Researcher: The target is purine-nucleoside phosphorylase, with this sequence: MKKVLVSSCLLGCKVRYNAGALNLPAPALEWLETHVELVAFCPEVAAGLPTPRPPAEIRSASGQDVLAGRDRVMDISGQDVTDAFLDGARQALARCMAEGIRHAILTESSPSCGSSSIYDGTFSGIRKAGMGVTAALLSANGIRVYSQHELDRLIRELG

The starting minibinder is: GRMTFEELKELHAKGPPEDGKEFAAFIRLVNEVMRNSSPEERARFVALKDAAFTSFLEAYRRRNQ

Backbone model:
């Protein structure tokens, strides 16, 4: 049975910065639970960040730029949390490699897990095209990344 | 009784982590030691984590060629 990494908040875990959770749509979750082994992971918690915590955004560009050392992750209080985000991303990849995981469902628009959009670094609710730090690292290392909005595509590829 | 940065550095030099479980375990150990270090010292712990990740990726890629 294939294993799929899933952002913990998408399985109802209250681990988001605001201590909230998200959930996958019920039909997709039912299919996944019967066809794959879901492996819950939260990069920010794995990095030791508290719940709740100040919200964070990539400062200027993208998760790829953070991985390259050209950009930072800042929280709303002005603290540089880049090391924690790198730490979580690296642990996510290490978990995938340890368990033979090739597919990940990551929370969209998160500074760690966003796969097609991220916030723009102004803490104003403005989104732009881009990847979070974890999404970028996993994608660069051959892990196929899907948001909670792309489960039809994932199910077709696994089926 | 707690490990020092120099002991972590030697542990890495003797046996860099080669799989994801070893890597995750090493990162947890470094973070434990770093939590009790001064802000001035944290840059070298970050550099050690970078080196461990590089070693891990190189080992993984060799096994999967």

Modeller: Every structure and binding outcome here is a computed prediction, with no measurement behind it.

Researcher: What does I to V at position 27 of the binder do?

Modeller: The variant is predicted to bind more tightly and becomes the incumbent. In the binder's second helix, isoleucine only grazes target D87 and Q91, and valine does the same. The shorter branched side chain may fit more easily, but the contacts don't explain the gain.

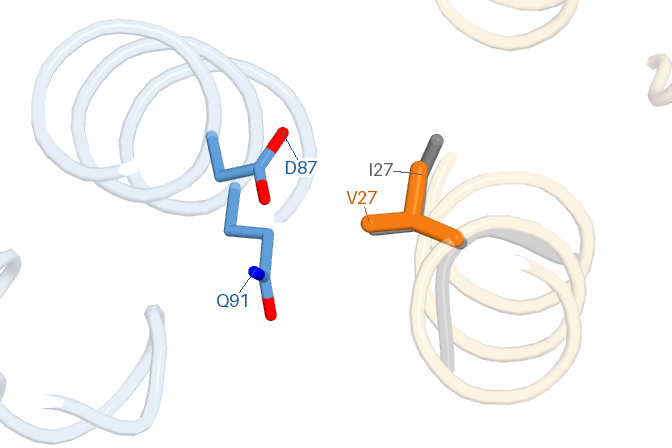
I to V at position 27 beside target D87 and Q91, with the old side chain gray, the new one orange and target residues blue. In every panel, a dashed line is a polar contact in that particular model; the text goes by what most predictions agree on, which may be fewer bonds.

Researcher: And F to D at position 53?

Modeller: That is predicted to be severely damaging, so phenylalanine stays. From the binder's third helix, F53 rests against target R90, L93 and L137, whereas the aspartate variant cannot be placed reliably. A short, charged side chain probably cannot replace a ring that covers leucines and the hydrocarbon part of an arginine.

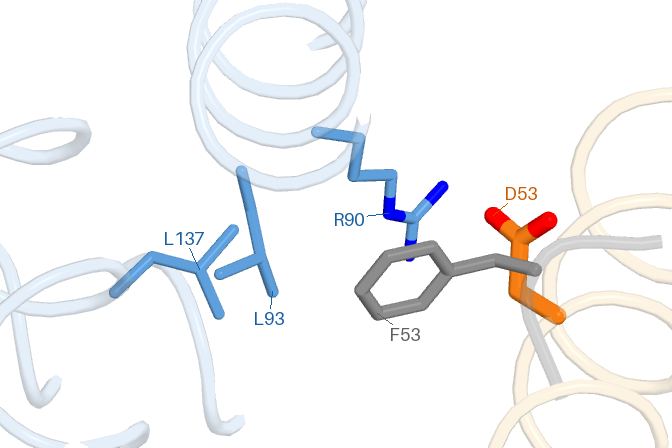
F to D at position 53, overlaid on the incumbent's pose, with target R90, L93 and L137.

Researcher: What about A to L at position 24?

Modeller: This is a far better predicted binder, and the new incumbent. Alanine, in the second helix, makes no lasting contact, while leucine reaches target Q91, A94 and R95. It likely fills space over the small alanine and between the stems of its polar neighbours. The gain comes even though binder K49 loses its salt bridge to target D83 and binder L57 loosens from target M97.

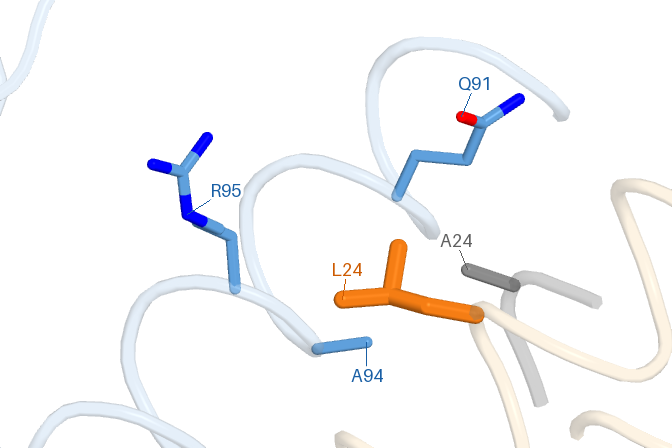
A to L at position 24, with target Q91, A94 and R95.

Researcher: Suppose we combine F to V at position 23, L to W at position 24 and Y to T at position 60.

Modeller: The result is expected to be a much weaker binder and is dropped. In the incumbent, F23 lies against target R90 and A94, L24 covers the adjoining patch, and Y60 in the third helix meets target M97. No dependable arrangement emerges for the variant. Removing rings could leave gaps while tryptophan crowds the surface, but these effects can't be separated.

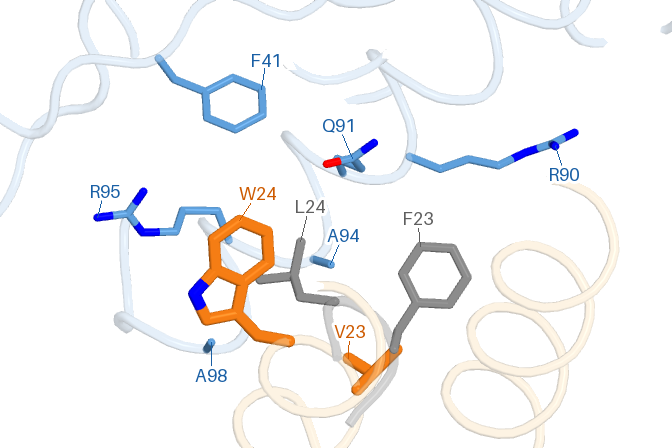
L to W at position 24 and F to V at position 23, with target F41, R90, Q91, A94, R95 and A98.

Researcher: How does K to L at position 21 fare?

Modeller: It is predicted to be tolerated, with no clear gain, so lysine remains. This second-helix lysine just brushes target A98, and leucine settles against it. Closer contact with so small a side chain apparently adds little.

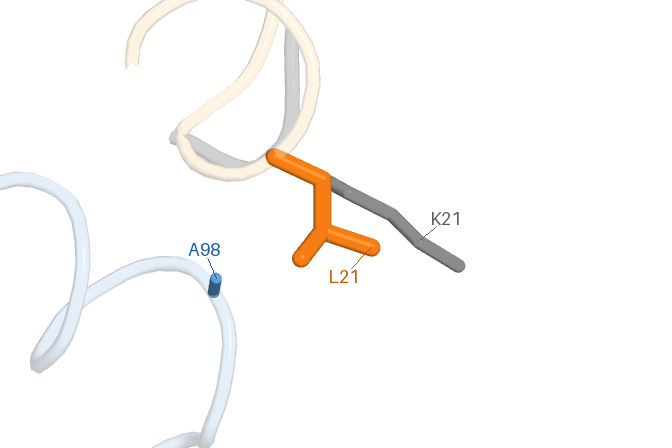
K to L at position 21, with target A98.

Researcher: Take F to Y at position 23, F to M at position 56 and L to A at position 57 together.

Modeller: That variant is far inferior by the score, and the incumbent stands. Beforehand, binder F23 and F56 both contact target A94, with F23 also on target R90 and F56 on target M97. Binder L57 skims target L93, M97 and N141. Afterwards the binding geometry is uncertain. A flexible methionine and a small alanine may thin the third helix's hydrophobic face, though no substitution is isolated.

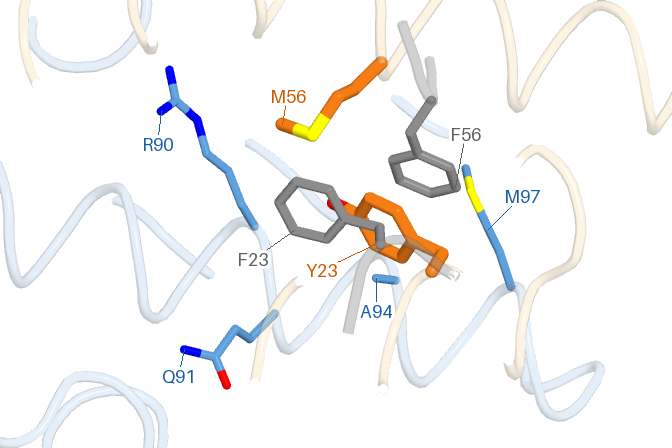
F to Y at position 23 and F to M at position 56, overlaid on the incumbent's pose, with target R90, Q91, A94 and M97.

Researcher: What happens with F to Q at position 53?

Modeller: It is predicted to bind much more weakly and isn't kept. The ring's packing against target R90, L93 and L137 gives way to a complex too uncertain to interpret. Glutamine is neutral and longer than aspartate, so charge alone is unlikely to explain both results. Losing a broad nonpolar surface fits both.

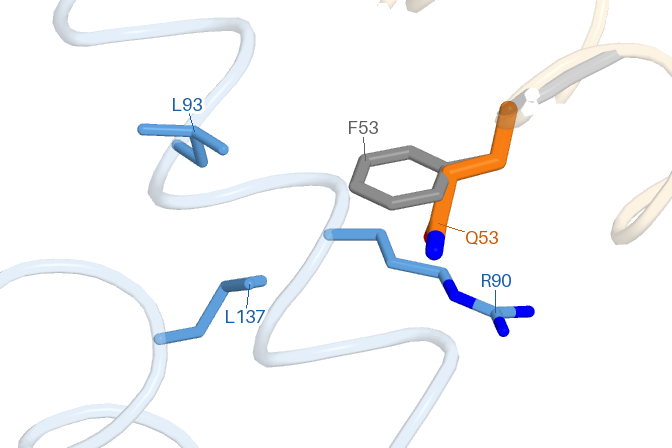
F to Q at position 53, overlaid on the incumbent's pose, with target R90, L93 and L137.

Researcher: And F to Y at position 23 with V to E at position 46 and F to V at position 56?

Modeller: This is a much poorer predicted binder, so nothing carries forward. The incumbent sets F23 against target R90 and A94, V46 against target D83, and F56 against target A94 and M97. The variant has no trustworthy placement. In the third helix, glutamate might repel that aspartate and valine might fall short of the methionine, but neither idea is tested alone.

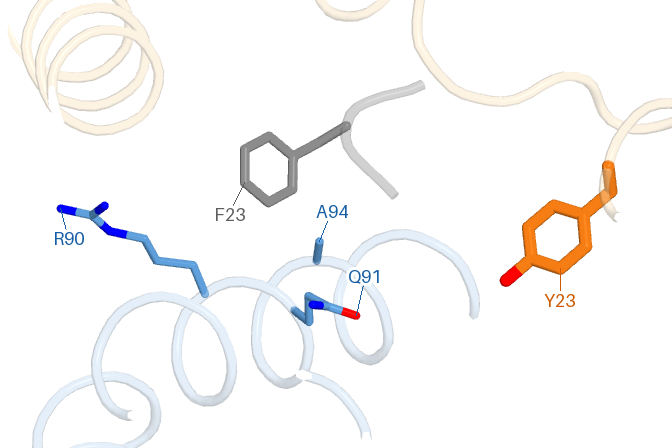
F to Y at position 23, overlaid on the incumbent's pose, with target R90, Q91 and A94.

Researcher: What about F to Y at position 23 with V to A at position 33 and Y to V at position 60?

Modeller: Together they are predicted to be advantageous, and all three enter the incumbent. Binder Y23 keeps the ring contact with target R90 and A94, and V60 still meets target M97 despite being smaller. Position 33, in the second helix, has no persistent target contact either way. The contacts don't reveal which substitution helps. Since tyrosine can be accommodated at 23, the earlier losses involving it probably depended on the accompanying substitutions, which both times included replacing binder F56.

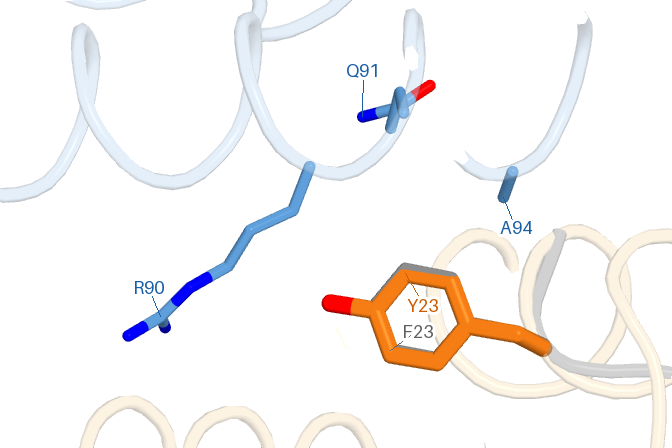
F to Y at position 23, with target R90, Q91 and A94.

Researcher: What does K to E at position 21 give?

Modeller: It is expected to bind about equally well, and the incumbent is unchanged. Glutamate sits against target A98, which lysine touches only lightly. With positive, negative and nonpolar side chains faring alike, this position seems to contribute little.

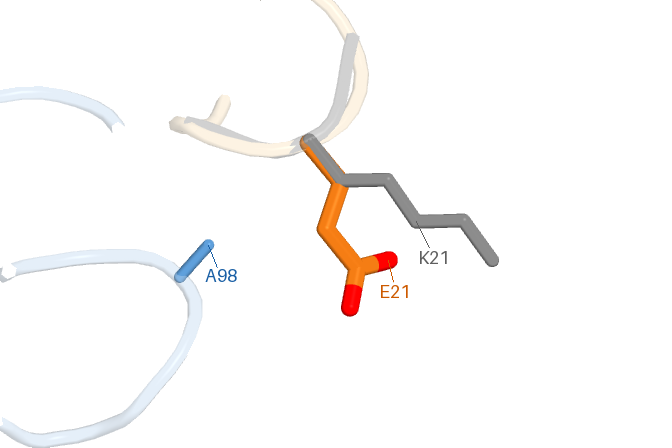
K to E at position 21, with target A98.

Researcher: And F to V at position 53?

Modeller: A far weaker binder is expected, so F53 is retained. Phenylalanine spans target R90, L93 and L137, but with valine no convincing binding mode appears. Valine is nonpolar, which suggests that hydrophobicity is not enough and that the ring's reach or flat shape matters too.

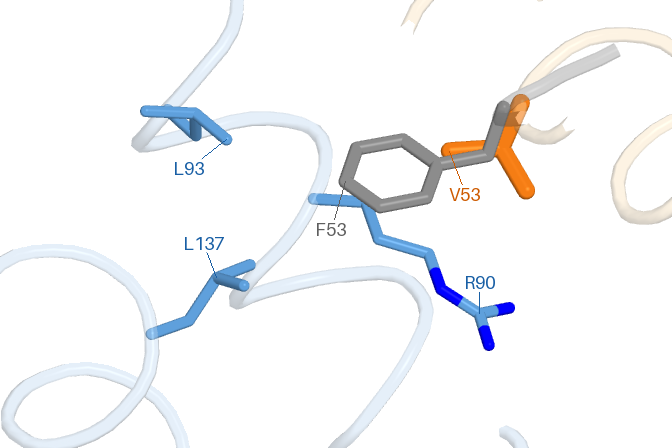
F to V at position 53, with target R90, L93 and L137.

Researcher: How about G to V at position 20?

Modeller: The substitution is predicted to be highly damaging and is set aside. Glycine in the second helix scarcely meets target A94 and A98. Valine presses against them, and binder K49 regains its salt bridge to target D83. However, binder L24 loses its packing with target A94 and R95, as does binder V27 with target Q91. The added bulk may wedge the helix away from more useful contacts.

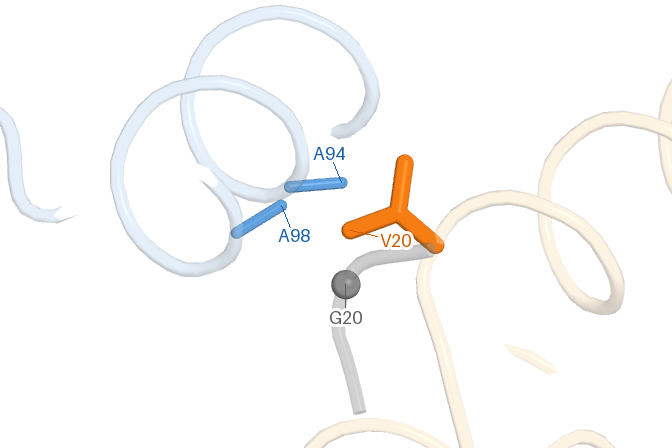
G to V at position 20, with target A94 and A98.

Researcher: Consider K to Y at position 49, D to Q at position 50 and L to N at position 57.

Modeller: The combination is predicted to bind far more weakly and is discarded. In the incumbent's third helix, K49 forms a salt bridge with target D87, D50 pairs with target R90, and L57 grazes target L93, M97 and N141. The variant's position on the target is unresolved. Removing the complementary charges is a plausible cause, although the polar asparagine could contribute.

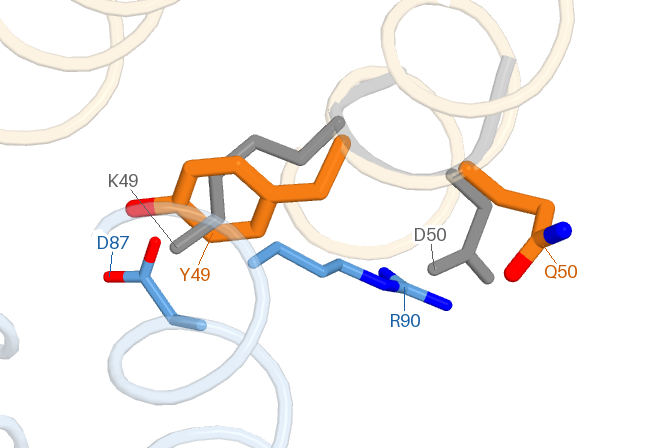
K to Y at position 49 and D to Q at position 50, overlaid on the incumbent's pose, with target D87 and R90.

Researcher: What of Y to L at position 23, V to Y at position 46 and F to L at position 53?

Modeller: By the score it is greatly inferior, so the incumbent holds. Leucines replace the ring on target R90 and A94 and the ring on target R90, L93 and L137, while a bulky tyrosine replaces the valine beside target D83. The new contacts can't be assigned with confidence. The result agrees with a need for a ring at 53, without isolating it.

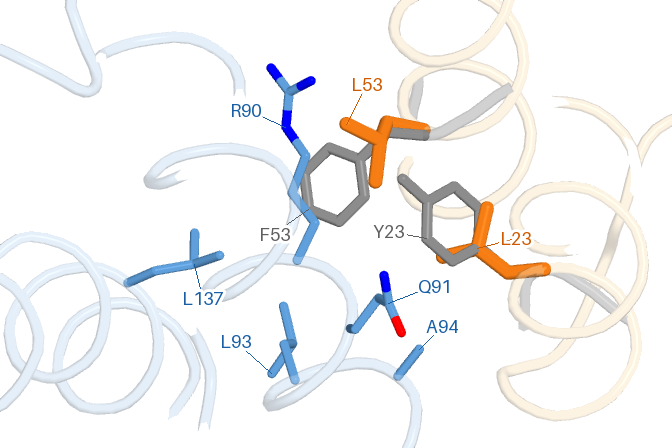
F to L at position 53 and Y to L at position 23, overlaid on the incumbent's pose, with target R90, Q91, L93, A94 and L137.

Researcher: And L to F at position 24?

Modeller: That makes a far poorer predicted binder, and leucine stays. Phenylalanine contacts target Q91, A94 and R95 just as leucine does, and binder K49 even gains packing against target D87, so the contacts don't account for the loss. Perhaps alanine is too short here and a rigid ring too bulky, which would also fit the variant containing tryptophan.

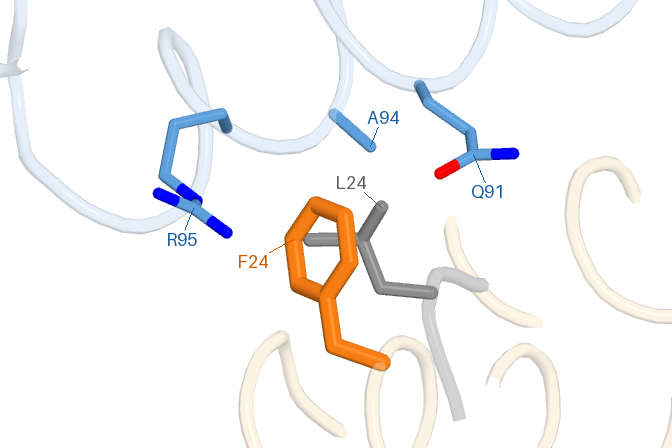
L to F at position 24, with target Q91, A94 and R95.

Researcher: What comes of K to E at position 21, Y to F at position 23 and V to M at position 27?

Modeller: The variant is expected to be a much weaker binder and isn't adopted. Binder E21 moves into closer contact with target A98, and F23 keeps tyrosine's partners, target R90 and A94. Methionine lies against target D87, whereas valine by now rests on target Q91. Glutamate alone made little difference and earlier incumbents carried F23, so the longer methionine is a reasonable suspect, though an unproven one.

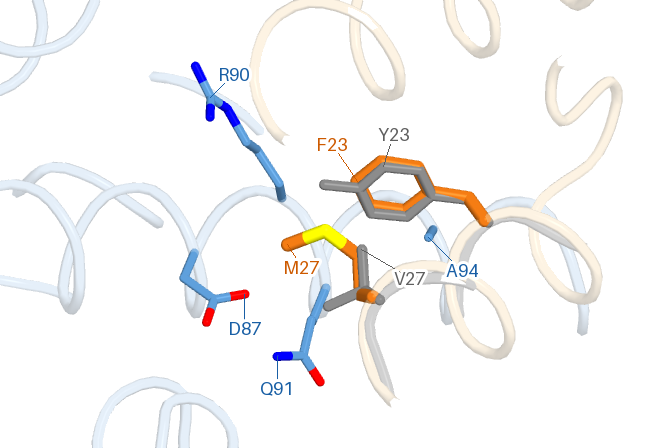
Y to F at position 23 and V to M at position 27, with target D87, R90, Q91 and A94.

Researcher: Which design is best overall?

Modeller: The one carrying I to V at position 27, A to L at position 24, F to Y at position 23, V to A at position 33 and Y to V at position 60. It is predicted to bind far more tightly than the starting design, with a confidently modelled interface.

Its sequence is: GRMTFEELKELHAKGPPEDGKEYLAFVRLVNEAMRNSSPEERARFVALKDAAFTSFLEAVRRRNQ

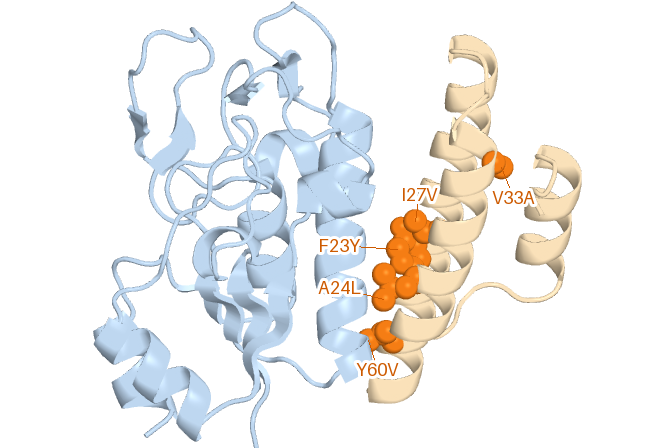
The whole final complex, with the target pale blue, the binder pale orange and side chains that differ from the start as orange spheres.

Researcher: So what does this target want from a binder?

Modeller: The predictions favor a closely fitted hydrophobic face with complementary polar groups beside it. On the binder's third helix, that means phenylalanine at 53 over target R90, L93 and L137, probably another at 56 over target A94 and M97, and a side chain at 60 that reaches target M97, where valine suffices. On the second helix, they favor a ring at 23 against target R90 and A94, leucine at 24 across target Q91, A94 and R95, and a compact valine at 27.

Alongside, binder K49 and D50 pair with target D87 and R90, binder N31 hydrogen-bonds to target D87, and binder V46 rests on target D83, though none is tested alone. Position 21 accepts varied chemistry. The predictions argue against small or polar residues at 53, aromatic bulk at 24 and enlarging the glycine at 20 to valine, and more tentatively against lengthening 27 or removing the charges at 49 and 50.